Redesigning a minibinder against asparaginase

Our target is asparaginase: MPVPRGGRRSARGSGGPTLQAESQSEATSVKITVICTGGTIDKDYSCDLGGYNFEVGEPAVKRVLDRLRSVNFQYEVHSVVRKDSLDMTPEDRQAIAQACRECVDDRILVTHGTDTMLETAAVLSAIGGKTIVMTGAMRPEKFADSDAQFNFGLAVGALNVLPPGVYVAMSGRVYPWNRCRKDRRTEMFVESQG

Our starting minibinder is: MEKYTLYIDGPIDKEKVKKEFEEVIKEAGLDKPDIEDPKFFVDIQAASSEKGDLVRLKLFVEGNDEEVEKLKERFEKVKEKYQ

Predicted starting complex, target first:
């Protein structure tokens, strides 16, 4: 949006009732903060002598968002942690939670590695008044057959409609964080009894 | 790409397990990257969790052939040592 507030009006009062169409839809705009923490979604090739290893690189969500030509929401992207979720410490999870608490926006998308996503979700569950949707990918975004773009769209959709709480958008479903688990055999998030 | 994932959960010496997986890759002649046309990717992570130590191996490979199945069998043999 080149001019978020053009045309106000600001010239009021001297006329009779003037109905001016708002030239912008800022009052109806949705804003989403994206907090990136690493995981397979962000992994890229490495040329290490030890083999064909992946490393966590730049947040993949930036590429996903840059490829979209027309979205009816505003966003900011913040990279807070760049780790495989298996490498995360309690301090990392607290830093993610603090970033969520400091957001002005009530709608937060967190990209996160899948193996310990629910450990972070439990930490985030203490945060009130915000809708936080966690997602990631089973395949790096750089792969043509990645689930990353699909999961991102699912998470954005969930942020538009869900009440405050912490949720997981994975595997074609959206779960409350405490009603799902990652099934290692099928590599899907499935419903569970918390 | 075809994906194969293997977990070994603790109690284990996670660094020793990770090195055993790396040795399988080296013995198979797959430890040298072809950065211009990679057909094979391995991601081995050794970590601690609230439930103990673990090692996760991910394998991505183009195609499904006899060499890949032999590699999977060798990884499974490493896992069997630590059941």
């Amino acid at each position: 949006m080149p001019v978020p507030r053009g045309g106000r009006r600001s010239a009021r009062g001297s006329g009779g009732p003037t109905l001016q169409a708002e030239s912008q839809s800022e009052a109806t705009s949705v804003k989403i903060t994206v907090i990136c923490t690493g995981g397979t979604i962000d992994k890229d090739y490495s040329c290490d002598l030890g083999g064909y290893n992946f490393e966590v690189g730049e947040p993949a969500v930036k590429r996903v968002l840059d490829r979209l030509r027309s979205v009816n929401f505003q966003y900011e992207v913040h990279s807070v942690v760049r780790k495989d979720s298996l490498d995360m410490t309690p301090e990392d999870r607290q830093a993610i939670a603090q970033a969520c608490r400091e957001c002005v926006d009530d709608r937060i998308l967190v990209t996160h590695g899948t193996d310990t996503m629910l450990e972070t979700a439990a930490v985030l569950s203490a945060i009130g008044g915000k809708t936080i949707v966690m997602t990631g990918a089973m395949r790096p975004e750089k792969f043509a057959d990645s689930d990353a773009q699909f999961n991102f769209g699912l998470a954005v959709g969930a942020l538009n409609v869900l009440p405050p709480g912490v949720y997981v958008a994975m595997s074609g479903r959206v779960y409350p964080w405490n009603r799902c688990r990652k099934d290692r055999r099928t590599e899907m998030f499935v419903e569970s009894q918390g | 790409m075809e994906k194969y994932t293997l977990y070994i959960d603790g109690p284990i010496d996670k660094e020793k397990v990770k090195k055993e997986f790396e040795e399988v890759i080296k013995e198979a002649g797959l430890d040298k990257p072809d950065i211009e046309d990679p057909k094979f990717f391995v991601d081995i992570q050794a970590a601690s969790s609230e439930k103990g130590d673990l090692v996760r191996l991910k394998l991505f490979v183009e195609g499904n052939d006899e060499e890949v199945e032999k590699l999977k069998e060798r990884f499974e043999k490493v896992k069997e040592k630590y059941q």

All structures here are modeled, so every effect on binding is a prediction rather than a measurement.

We begin by changing the binder's Lys3 to Leu and Val42 to Lys. Predicted binding is stronger. Position 3 trades a salt bridge to target Glu187 and a hydrogen bond to target Met138 for packing against that methionine. Position 42 loses its backbone bond to target Tyr52. The contacts don't readily explain the gain, but this mutant becomes the incumbent, the design we build on and compare against.

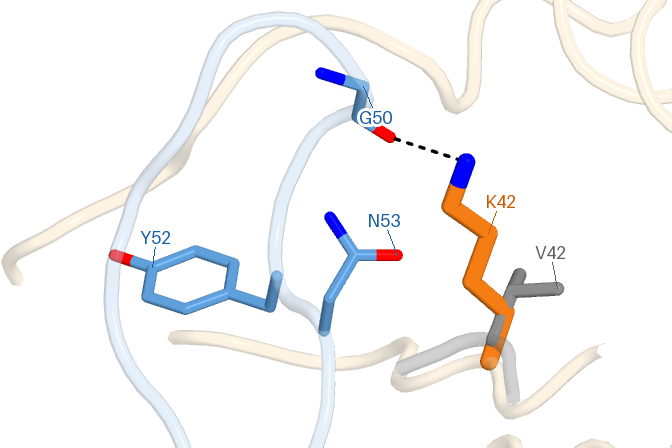
Val42 to Lys, with the old side chain gray, the new one orange, and target Gly50, Tyr52 and Asn53 blue. Throughout, dashed lines are the polar contacts of just the one model drawn; only those that persist from model to model count as bonds in the text.

Next come Asp43 to Gln and Phe60 to Tyr, which are predicted to diminish binding. Tyr60 keeps its packing and adds a hydrogen bond to the target's Met138 backbone, while Gln43 replaces a salt bridge to target Lys43 with a hydrogen bond. The lost charge pair may be the cost.

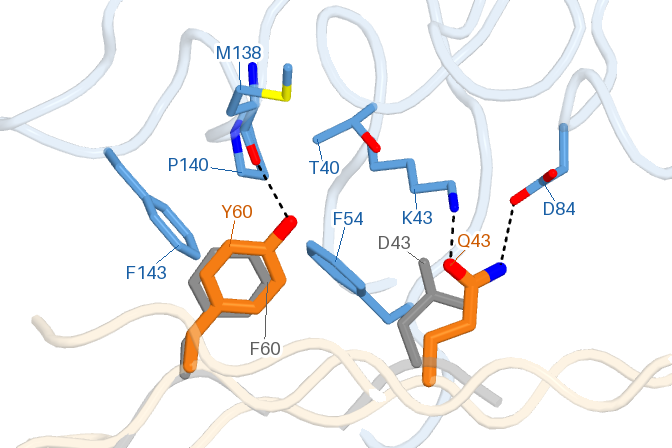
Phe60 to Tyr and Asp43 to Gln, near target Lys43, Met138 and Phe143.

With Phe41 to Met and Lys58 to Leu, the mutant is predicted to bind worse. Met41 touches the same aromatic target residues, but Leu58 cannot make lysine's hydrogen bonds to target Thr40 and Met138, which plausibly contributes.

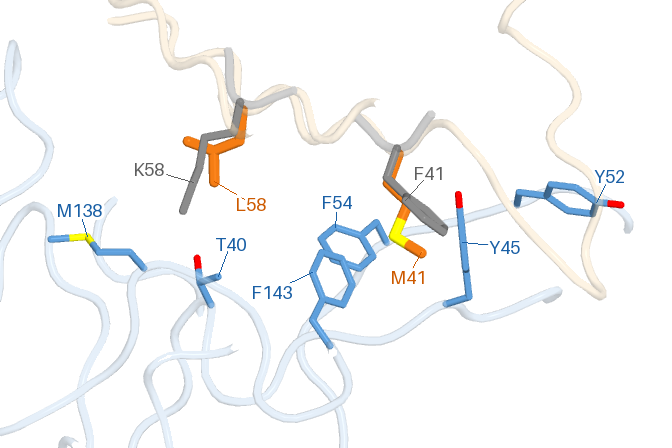
Phe41 to Met and Lys58 to Leu, near target Thr40, Tyr45 and Phe54.

Now take Asp34 to Gly and Arg56 to Glu. Predicted binding is far weaker. Position 34 has no lasting contact either way. Arg56, however, bridges the target's Asp84 and Asp115, and glutamate puts negative charge beside Asp115, suggesting repulsion. The binder's Tyr7 also loses its hydrogen bonds.

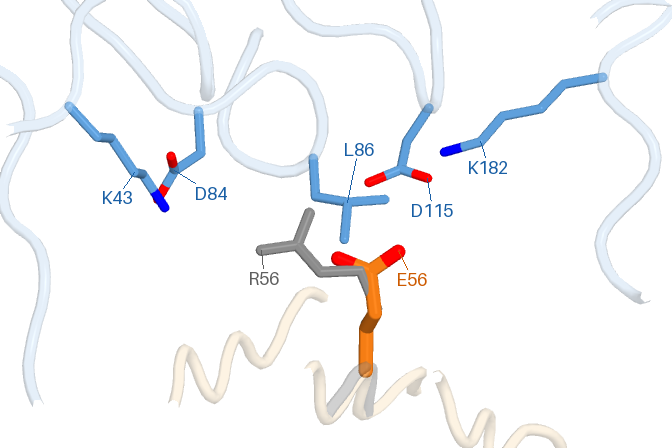
Arg56 to Glu, beside target Asp84, Leu86 and Asp115.

Swapping Phe21 to Leu and Phe40 to Leu leaves predicted binding essentially unchanged. Neither phenylalanine, one in the first helix and one in the second strand, steadily touches the target here, and Leu40 only grazes target Tyr45. We keep the incumbent.

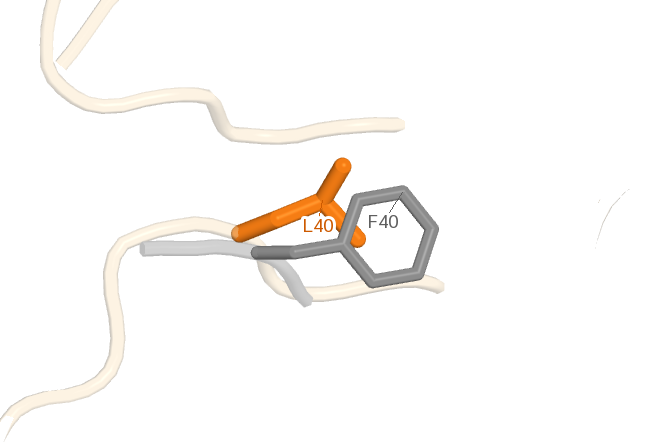
Phe40 to Leu, with no target residue close enough to draw.

Changing Ile35 to Lys and Gln45 to Val is predicted to boost binding. Loop position 35 gives up only glancing contacts. Val45 loses a hydrogen bond to target Asp87 but still rests against target Asp84 and Leu86, and binder Lys42 gains a backbone bond to target Tyr52. Valine's preference for strands may help, though we cannot separate the swaps. Both enter the incumbent.

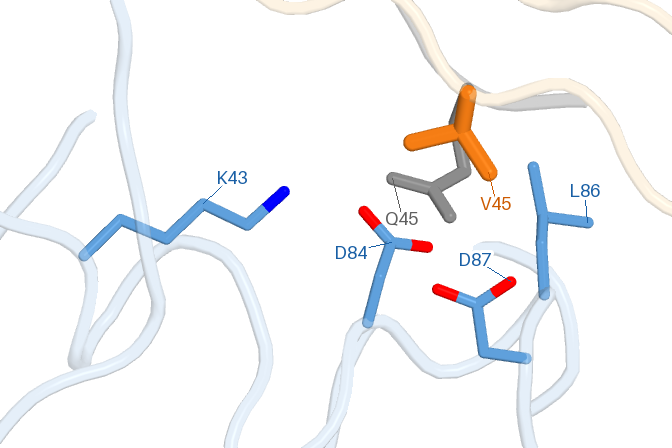
Gln45 to Val, beside target Asp84, Leu86 and Asp87.

What about Tyr7 to Glu with Lys32 to Arg? This is expected to be a much weaker binder. Tyr7 hydrogen bonds to the target's Asp115 and Lys182 and lies against its Arg184. Glu7 offers only a salt bridge to that arginine, while binder Asp9 loses its own, apparently a poor trade. Position 32 also loses a backbone bond to target Tyr52.

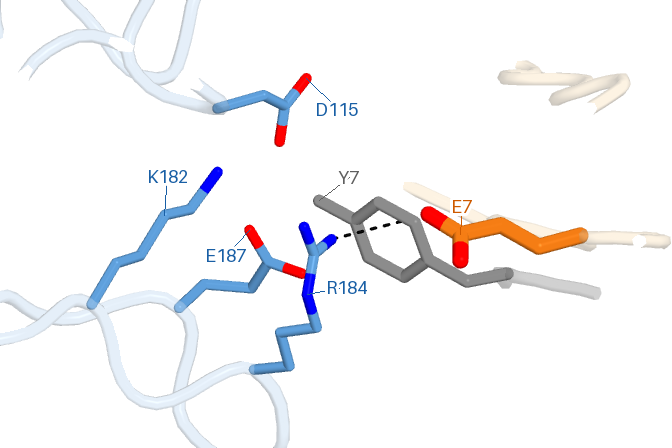
Tyr7 to Glu, among target Asp115, Lys182 and Arg184.

Pair Asp31 to Leu with Asp43 to Gln, and the mutant is predicted to bind far worse. Position 31 makes no persistent contact, while Gln43 again forfeits the salt bridge to target Lys43. Two setbacks sharing this swap point toward aspartate, although neither isolates it.

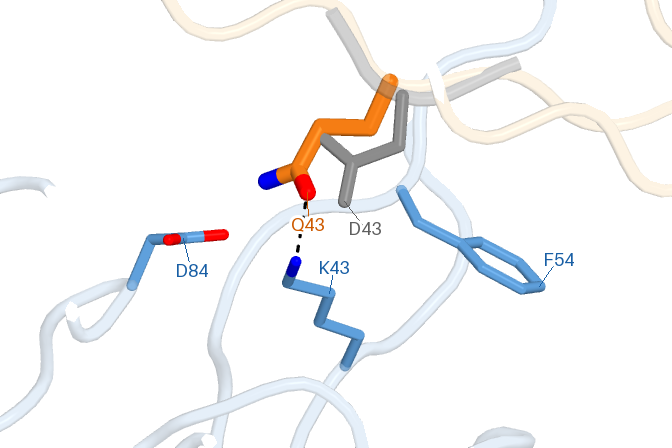
Asp43 to Gln, near target Lys43, Phe54 and Asp84.

Pro33 to Asn and Arg56 to Lys are predicted to diminish binding sharply. Asn33 loses proline's packing against target Gly50 and Tyr52. Lys56 retains both salt bridges, so the cause may be a looser loop or the loss of arginine's broad charged group.

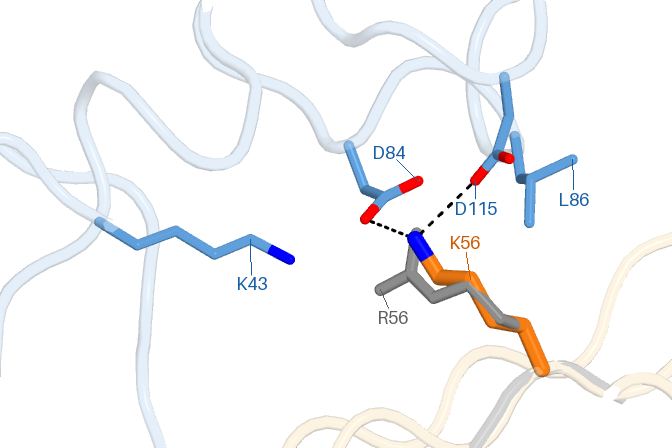
Arg56 to Lys, with target Asp84, Leu86 and Asp115.

We then try Met1 to Glu and Asp31 to Phe, and predicted binding is much weaker. Glu1 keeps a backbone hydrogen bond to target Arg139 but loses the one to target Asp145. Phe31 merely brushes target Leu49, and several packing contacts elsewhere disappear, so the damage may be distributed.

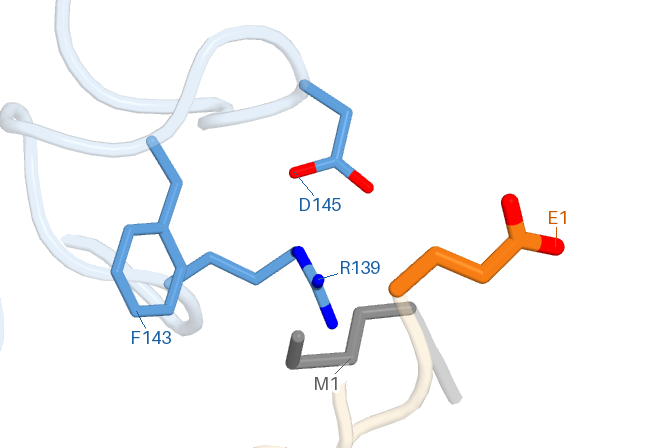
Met1 to Glu, near target Arg139, Phe143 and Asp145.

The mutant carrying Tyr7 to Asn and Lys42 to Tyr is predicted to bind far more weakly. Tyr42 adds packing against target Tyr52 and Asn53, but Asn7 loses the bonds to target Asp115 and Lys182. Like glutamate, it probably lacks the reach and flat surface of tyrosine.

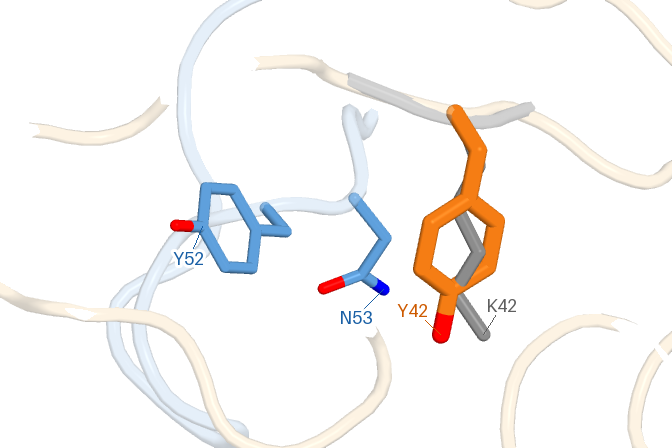
Lys42 to Tyr, beside target Tyr52 and Asn53.

With Asp34 to Leu and Lys58 to Thr, we expect a much weaker binder. Position 34 loses a backbone hydrogen bond to target Tyr52, and the short Thr58 no longer reaches target Thr40. Both replacements of Lys58 break that bond, suggesting that a long donor matters.

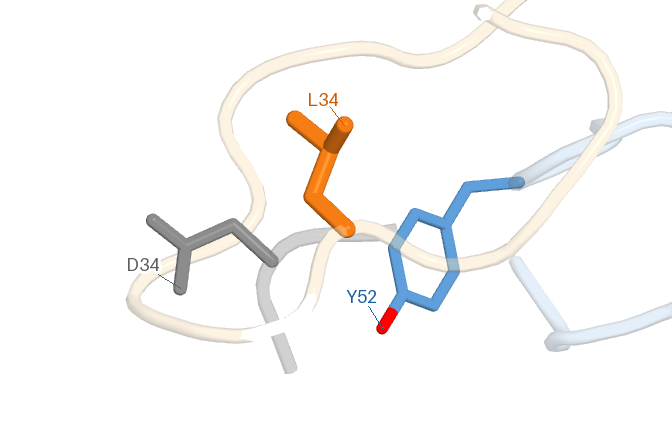
Asp34 to Leu, next to target Tyr52.

Consider Pro33 to His and Phe60 to Val. Predicted binding is far weaker. His33 still contacts target Tyr52, even adding a backbone bond. Val60 keeps the target's Phe54 and Phe143 but loses its Arg139 and Pro140, so it may underfill the space the ring occupies.

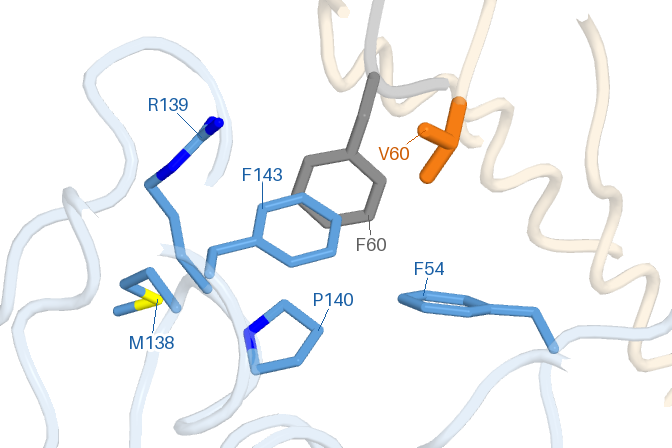
Phe60 to Val, among target Phe54, Arg139, Pro140 and Phe143.

Changing the binder's Phe41 to Tyr and Leu54 to Phe is predicted to diminish binding greatly. Tyr41 loses contact with the target's Phe54, while binder position 54 still meets target Leu86. Binder Tyr7 also loses its bond to target Lys182, perhaps because added bulk shifts the interface.

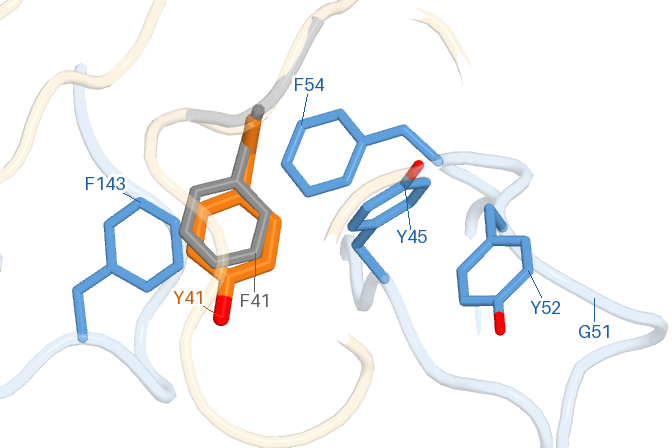
Phe41 to Tyr, among target Tyr45, Phe54 and Phe143.

Met1 to Val with Val45 to Gly gives a mutant predicted to bind worse. Position 1 again loses its bond to target Asp145. Gly45 has no side chain to lay against target Asp84 and Leu86, and may also loosen the strand.

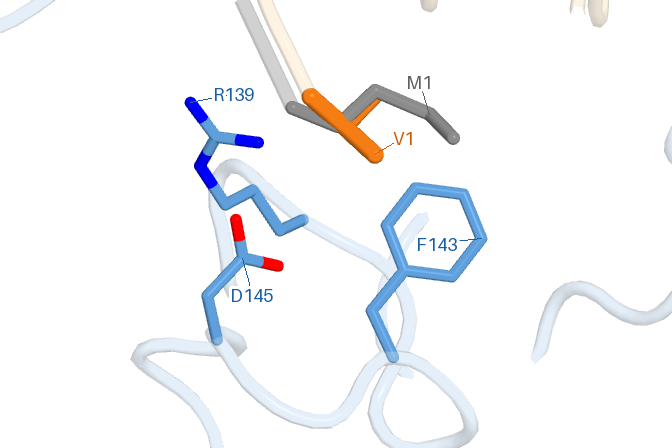
Met1 to Val, beside target Arg139, Phe143 and Asp145.

For Phe40 to Leu and Phe41 to Ser, predicted binding is weaker. Ser41 retains contact with target Phe54 but loses target Tyr45 and Phe143. Since Leu40 appears in an earlier neutral mutant, the missing ring at 41 is the likelier cause.

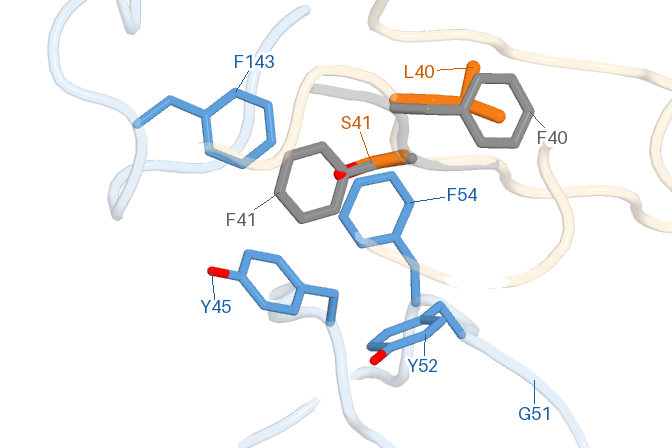
Phe41 to Ser and Phe40 to Leu, near target Tyr45, Tyr52, Phe54 and Phe143.

Now we swap Ala47 to Gly and Glu50 to Asp. This mutant is predicted to bind more tightly. Gly47 gives up packing against target Leu86, but neighboring Ser48 gains a backbone bond to that leucine. Unlike the glutamate, Asp50 settles against target Glu119 and bonds to it through the binder's backbone, despite their like charges. Together the swaps may let this segment fit more closely, and both enter the incumbent.

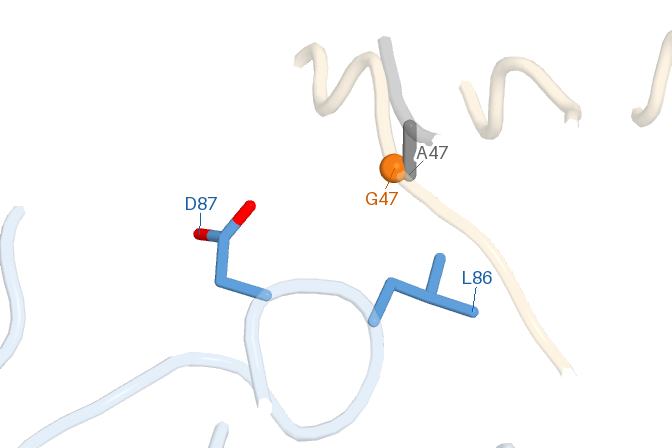
Ala47 to Gly, beside target Leu86 and Asp87.

Met1 to Gln and Asp50 to Ile are predicted to diminish binding. Ile50 keeps the contacts with target Glu119 and removes the like charge, which offers no obvious explanation. Gln1, like the other replacements there, loses the bond to target Asp145, a possible cause. The incumbent stands.

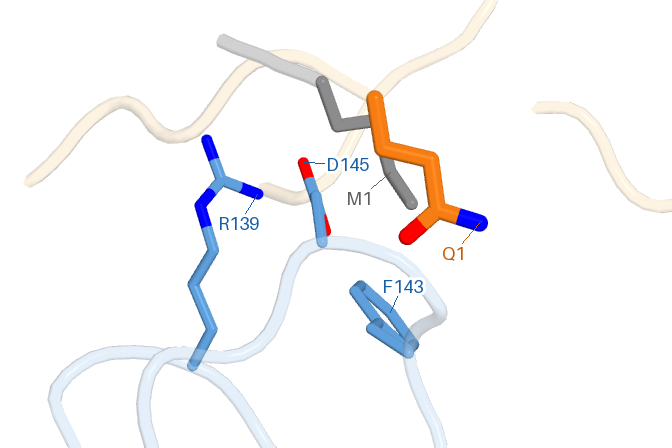
Met1 to Gln, with target Arg139, Phe143 and Asp145.

The best design therefore carries Lys3 to Leu, Ile35 to Lys, Val42 to Lys, Gln45 to Val, Ala47 to Gly and Glu50 to Asp. It has a confidently modeled interface and is predicted to bind far better than the start.

Its sequence is: MELYTLYIDGPIDKEKVKKEFEEVIKEAGLDKPDKEDPKFFKDIVAGSSDKGDLVRLKLFVEGNDEEVEKLKERFEKVKEKYQ

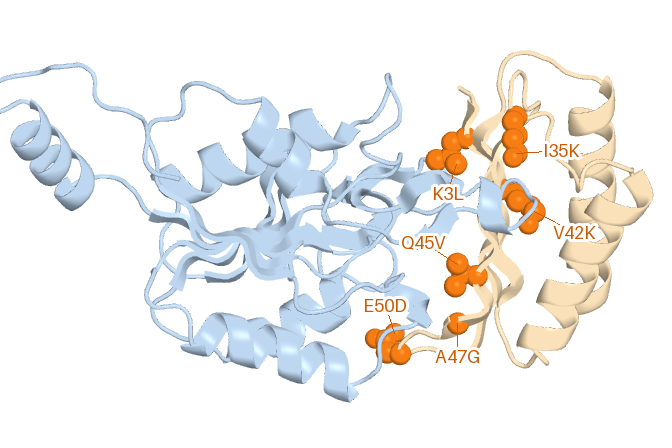
The final complex, with the target pale blue, the binder pale orange and the changed side chains as orange spheres.

So what does this target want? Because the swaps come in pairs, single positions are inferences. The predictions favor phenylalanine at binder positions 41 and 60, against the target's aromatic patch around Phe54 and Phe143. They favor Tyr7 reaching target Asp115 and Lys182, Arg56 bridging target Asp84 and Asp115, Asp43 facing target Lys43, and Lys58 bonding to target Thr40.

Around that core, they favor keeping the binder's Met1 and Pro33, a compact hydrophobic side chain at 45, and Gly47 with Asp50, along with backbone bonds to target Tyr52 and Leu86. They argue against shrinking or hydroxylating the two key phenylalanines, shortening Tyr7 or Lys58, neutralizing Asp43, or placing an acid at 56.